The target is the tRNA threonylcarbamoyladenosine biosynthesis protein TsaE from Verrucomicrobiota.

Target sequence: MDSIISASPEETERFGRRLGEKVRLQSVFALYGDLGAGKSTLACGIARGIGVREPVTSPTFTLVHEYRSGRLPLIHVDLYRLEGPREAEALHLEELWSEPAVLVIEWPEKMEDLLPPQTERWELLLLSEKERMIRPKGGPISRSGEAIL

Starting binder sequence: MSFEEIVREIERLRDAKDPKYSGPYEIERKGNTLIIYVDDPEEAEELVERFKDEPRVIGIMVRVGYLHITLYPPR

Modelled complex:
């Protein structure tokens, strides 16, 4: 899976749609990036690729929102409000891994060690005011051994 | 708010709506989590709005047909 440079929310959503068209039951996406990097836009794109019809917005206050209008159930998780893994355990969030659904998780660092092994990790990096790099987390380092900025 | 206070508040919200919508919410308790069965997404959203800022609420999970409200344990 190749990285891309997105110049707009529309491009980010389109990339997400392509990811969503290929998902299977128990696919898990973990989306990393700062506020404003486009995690929610990418999540909405994945939902559209599955065929979810209702508006998909970050479930920040609700933590978890389930959608069933597409070809597969989608569970959108936003961990922004959690302080760490103890709260994730108290909410029994790890039980979601066994559900017959696609999971999209924002702020996955709040429960990093609890994520299931099949987790596909994507990072969104701010390149400029309009541009974001969207790439697999932990992708290849350049030949010089430096991170690409 | 205790579990009992939350249950009473949920029932009060239902009673304030339309009496011809019969029956209280079906509510279960498992540990520190209340499970509230509600089919109407707008009704679920109203419950979220009511409780999302309660200090003892760790989080709310919205599922199709029900929601969870999980609390910190009592002190």

All structures, and all judgments of whether binding rises, falls or holds, are computed rather than measured.

The first trial makes G59N/V64K/T70F. Binder Gly59 grazes target Leu63 and Leu91, Val64 meets target Glu66 and Arg68, and Thr70 rests on target Leu91. With these mutations, predicted affinity falls sharply. The variant cannot be placed reliably, and the larger side chains may crowd the interface.

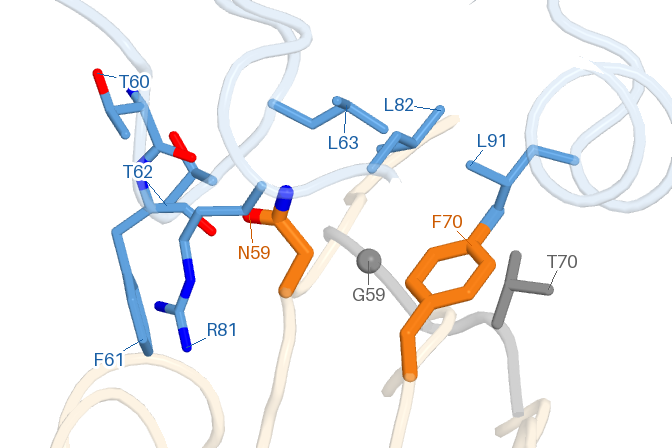
G59N and T70F near target Leu63 and Leu91, with old side chains gray, new ones orange and target residues blue. Throughout, dashed lines are the polar contacts of just the one model drawn; the description keeps to bonds found in a majority of the models.

In V57A/R63W/Y72M, binder Val57 has no steady partner, Arg63 forms salt bridges with target Glu66 and Glu99, and Tyr72 hydrogen-bonds to target Glu87. The variant is predicted to bind less tightly than the parent sequence. Its placement is uncertain, but losing these polar interactions could contribute.

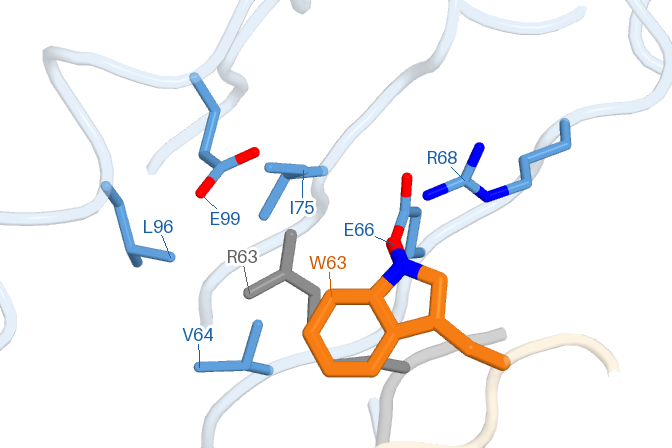
R63W among target Val64, Glu66, Ile75, Leu96 and Glu99.

K52M/G59L/R63L changes Gly59 and Arg63 along with Lys52, a helix residue that lies against target Phe61 and hydrogen-bonds to target Arg81 through backbone. Modelled binding is diminished. No dependable complex emerges, though leucine cannot preserve the salt bridges of Arg63.

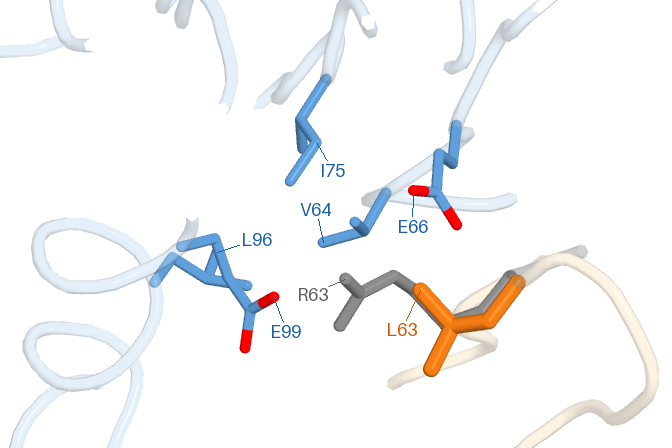
R63L near target Glu66, Leu96 and Glu99.

E54D/M61R/T70I alters the unengaged Glu54, Thr70 beside target Leu91, and Met61, a strand residue against target Val64, Leu91 and Leu93. Binding appears greatly diminished in the prediction. The new contacts are unresolved, but a charged arginine probably suits this hydrophobic patch poorly.

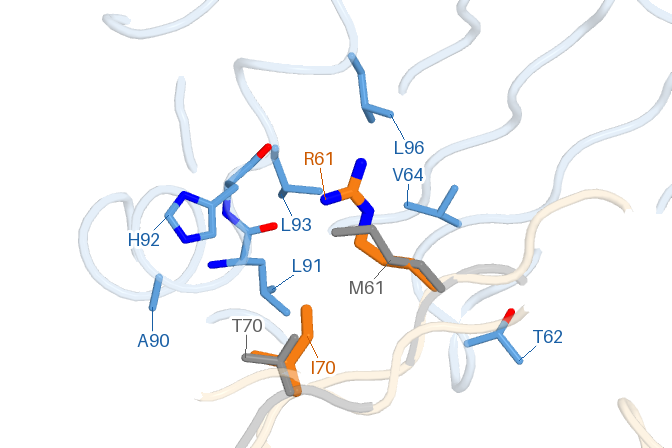
M61R and T70I, overlaid on the parent pose, near target Val64, Leu91 and Leu93.

D53E/I58T/R63H replaces Arg63 and two loop residues: Asp53, which brushes target Phe61, and Ile58, which contacts target Glu87 and Leu91. Computed affinity drops steeply, with no trustworthy binding geometry. Threonine offers less nonpolar surface, and histidine is probably a poor partner for the target glutamates.

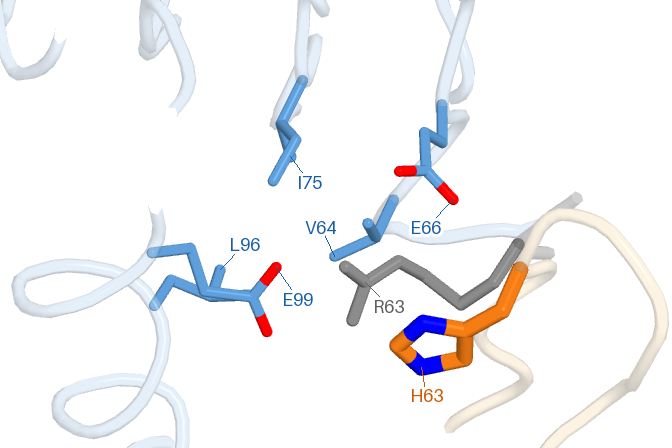
R63H, overlaid on the parent pose, near target Glu66 and Glu99.

V48H/I60W/V64N changes helix residue Val48, against target Thr62; strand residue Ile60, lightly touching target residues 62 to 64; and Val64, beside target Glu66 and Arg68. The complex is predicted to be much weaker than the parent's. Its arrangement is unclear, though the added rings may be hard to accommodate.

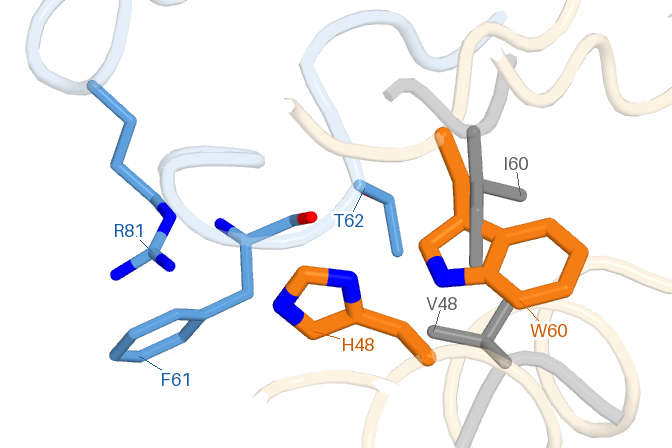
I60W and V48H near target Phe61, Thr62 and Arg81.

K52P/I60M/Y72W alters Ile60 together with Lys52 and Tyr72, which contact target Phe61 and Glu87, respectively. Predicted binding is strongly diminished, and the binder finds no settled position. Proline may distort the helix whose residue 52 also hydrogen-bonds to target Arg81.

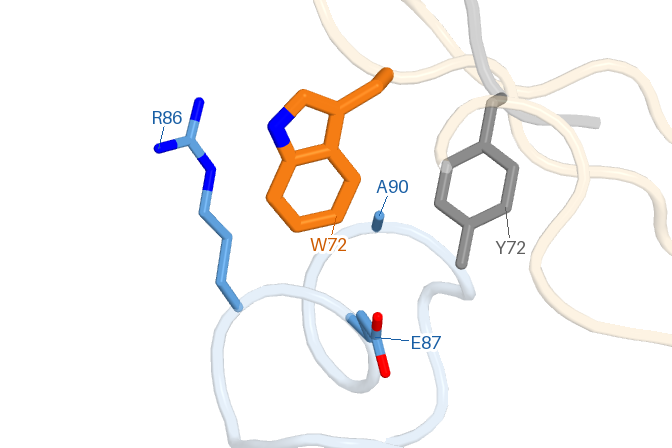
Y72W beside target Arg86, Glu87 and Ala90.

V48I/I60W/V64I returns to the binder residues lying along target Thr62 to Arg68. Modelled binding appears far weaker, again without a reliable complex. Both variants containing Trp60 fare badly, so its bulk is a plausible cause, although it is never tested alone.

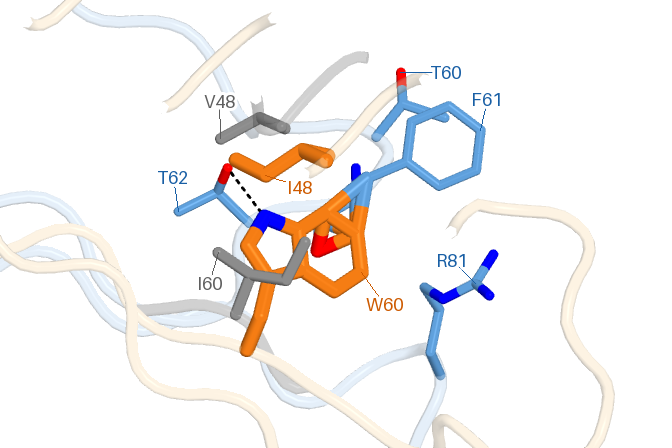
I60W and V48I near target Phe61 and Thr62.

I58V/V62A/R63K shortens Ile58, Arg63 and Val62, which contacts target Thr62 and His65 and pairs its backbone with target Val64 and Glu66. Expected affinity falls markedly. The docking is uncertain, but smaller side chains may weaken packing, and alanine favors a strand less than valine does.

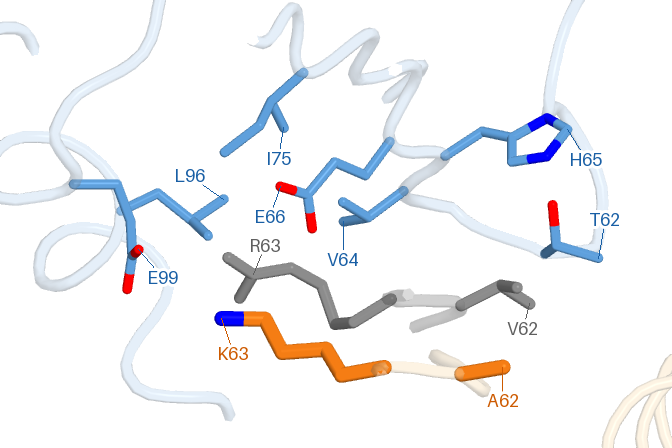
R63K and V62A near target Thr62, His65, Glu66 and Glu99.

In D53W/H68E/Y72M, binder Asp53 only skims target Phe61, His68 has no steady partner, and Tyr72 hydrogen-bonds to target Glu87. The variant is predicted to bind more tightly and becomes the parent sequence. Trp53 now packs against target Phe61, Met72 rests on target Glu87, and Glu68 stays unengaged, while Met61 loses target Leu93. The aromatic pairing is a likely contributor, though it is not isolated.

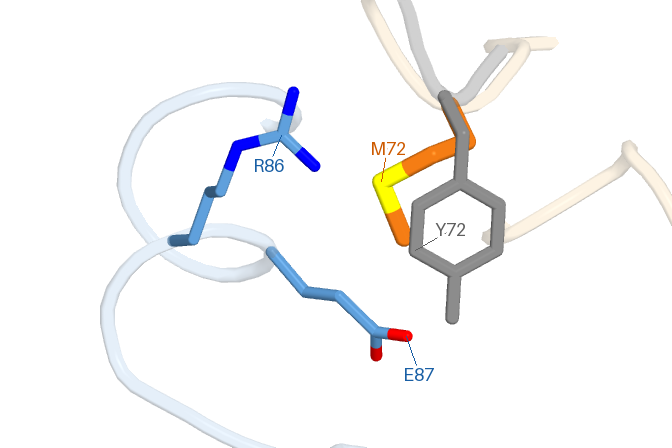
Y72M beside target Arg86 and Glu87.

K17R/R50K/V57A changes binder residues that make no lasting target contact. Computed binding is diminished. Ala57 grazes target Arg81 and Met72 loses target Glu87, but these small shifts do not clearly explain the result.

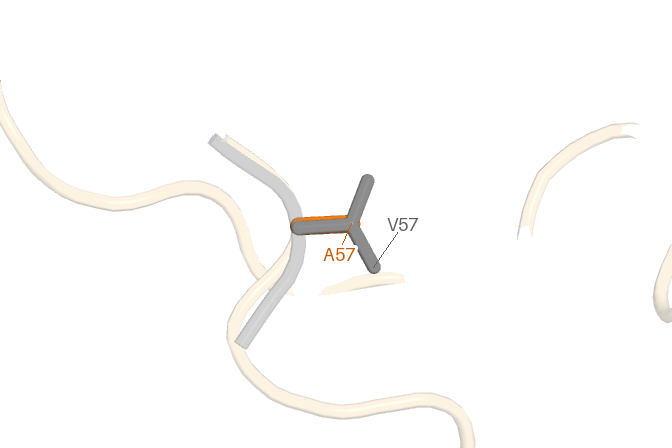
V57A, with no target residue close enough to be drawn.

R63N/P74H/R75K alters the salt-bridging Arg63 and the binder's tail, where Pro74 makes a backbone hydrogen bond to target Arg86 and Arg75 sits near that same positive charge. Binding appears much reduced in the model, with no well-defined complex. Asparagine gives up the salt bridges and probably supplies little packing in return.

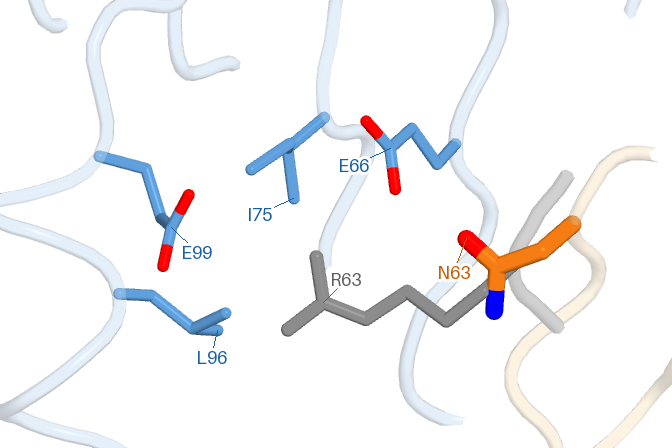
R63N near target Glu66, Ile75, Leu96 and Glu99.

I58R/T70Y/P74E changes Ile58 and Thr70, both against target Leu91, and Pro74, bonded to target Arg86. Predicted affinity falls. Arg58 gains a salt bridge to target Glu87 but leaves Leu91, which Tyr70 still touches, and Glu74 has no partner. Binder Met61, Met72 and Pro73 also lose contacts, suggesting that the new charge pair does not repay the lost packing.

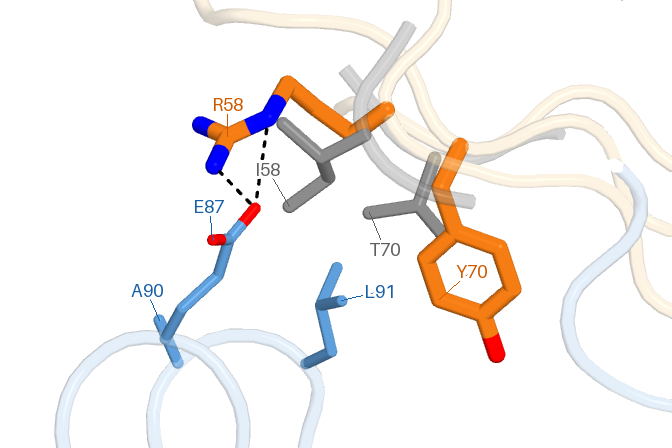
I58R and T70Y near target Glu87, Ala90 and Leu91.

K17R/V57A/R63W combines mutations at the unengaged Lys17 and Val57 with replacement of Arg63, the partner of target Glu66 and Glu99. The complex is predicted to be tighter, and all three mutations are carried forward. Trp63 lies against target Val64, Glu66, Ile75 and Leu96, Ala57 makes a backbone hydrogen bond to target Arg81, and Arg17 remains unengaged. Binder Ile58 and Arg75 also reach target Arg81, while Met72 takes up target Leu91 as Ile58 and Met61 release it.

Covering the hydrophobic patch plausibly outweighs the lost salt bridges, since K17R/V57A fared worse alongside R50K. However, V57A/R63W/Y72M lowered predicted binding in the starting design, so any benefit of Trp63 seems to depend on the surrounding sequence.

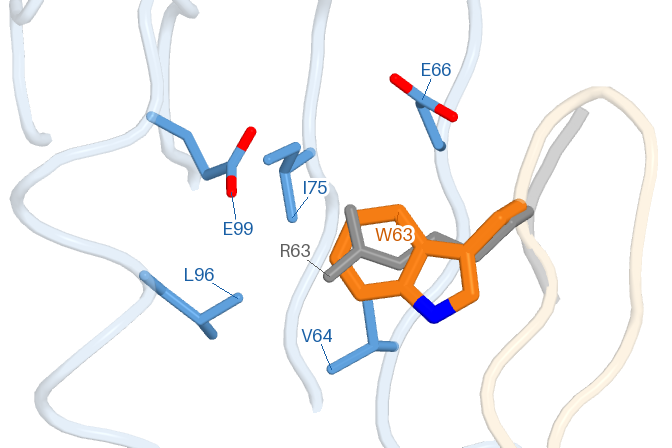
R63W among target Val64, Glu66, Ile75, Leu96 and Glu99.

I6F/I10V/D18E changes two residues in the binder's first helix and one in a loop, none in steady contact with the target. Predicted binding is greatly enhanced, making this the parent sequence. The new residues also stay off the target, and the only reported gain is binder Met61 against target Leu63. The contacts explain little, and better packing within the binder is one possibility.

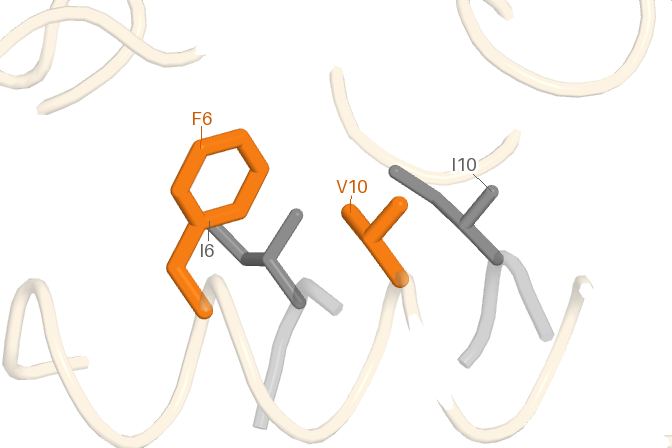
I6F and I10V, with no target residue near enough to be drawn.

In V48T/E54Q/I60L, binder Val48 lightly touches target Thr62, Glu54 makes a backbone hydrogen bond to target Arg81, and Ile60 pairs its backbone with target Leu63 and Val64. Computed binding appears sharply diminished. The hydrogen bonds persist and only the light contact at position 48 disappears, so the cause may lie in the binder's own packing.

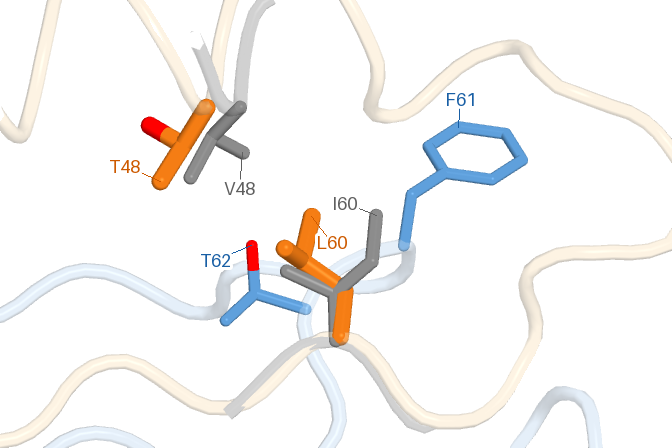
I60L and V48T near target Phe61 and Thr62.

V48S/I58L/R75L alters Val48 near target Thr62, Ile58 against target Arg81, Glu87 and Leu91, and Arg75, which now forms salt bridges with target Glu83 and Glu87. Modelled affinity falls steeply. Ser48 still grazes target Thr62, but Leu58 loses target Arg81, and Leu75 and Met72 disengage. Binder Met61 trades target Leu63 for Leu91, and Glu45 gains a hydrogen bond to target His65. Losing the terminal salt bridges probably contributes.

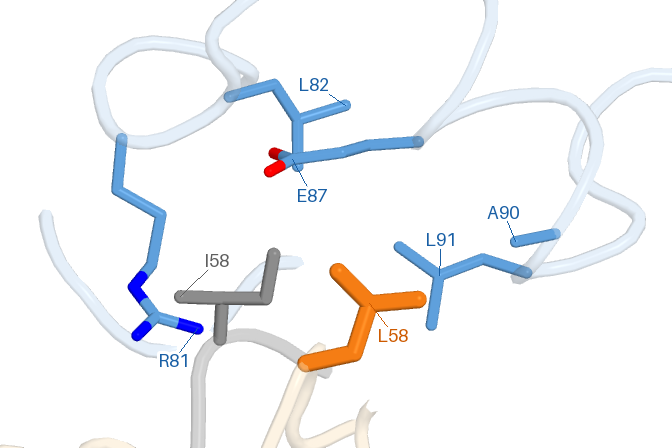
I58L near target Arg81, Glu87 and Leu91.

The best design carries I6F/I10V/K17R/D18E/D53W/V57A/R63W/H68E/Y72M. It is predicted to bind far better than the starting design, with a confidently modelled interface.

Final binder sequence: MSFEEFVREVERLRDAREPKYSGPYEIERKGNTLIIYVDDPEEAEELVERFKWEPRAIGIMVWVGYLEITLMPPR

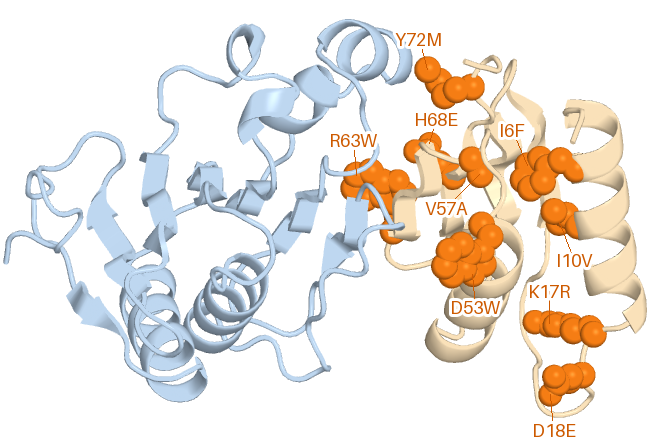
The final complex, with the target pale blue, the binder pale orange and side chains that differ from the start as orange spheres.

The predictions favor a binder whose residues 60 to 64 form backbone hydrogen bonds along target Leu63 to Glu66, supported by nonpolar Ile60, Met61, Val62 and Val64. In the final sequence context, they favor tryptophan at 63 over target Val64, Ile75 and Leu96, and tryptophan at 53 joining Lys52 against target Phe61. Binder Ile58, Thr70 and Met72 supply uncharged packing around target Leu91. Backbone bonds from positions 52, 54 and 57 hold target Arg81, while a positive Arg75 complements target Glu83 and Glu87. Residues away from the interface, including Phe6 and Val10, may also matter.

The predictions disfavor variants that replace Val48, Ile58, Gly59, Ile60, Val64 or Thr70, or that place charge at 61, proline at 52 or leucine at 75. Because every trial combines mutations, these preferences for individual positions remain inferences.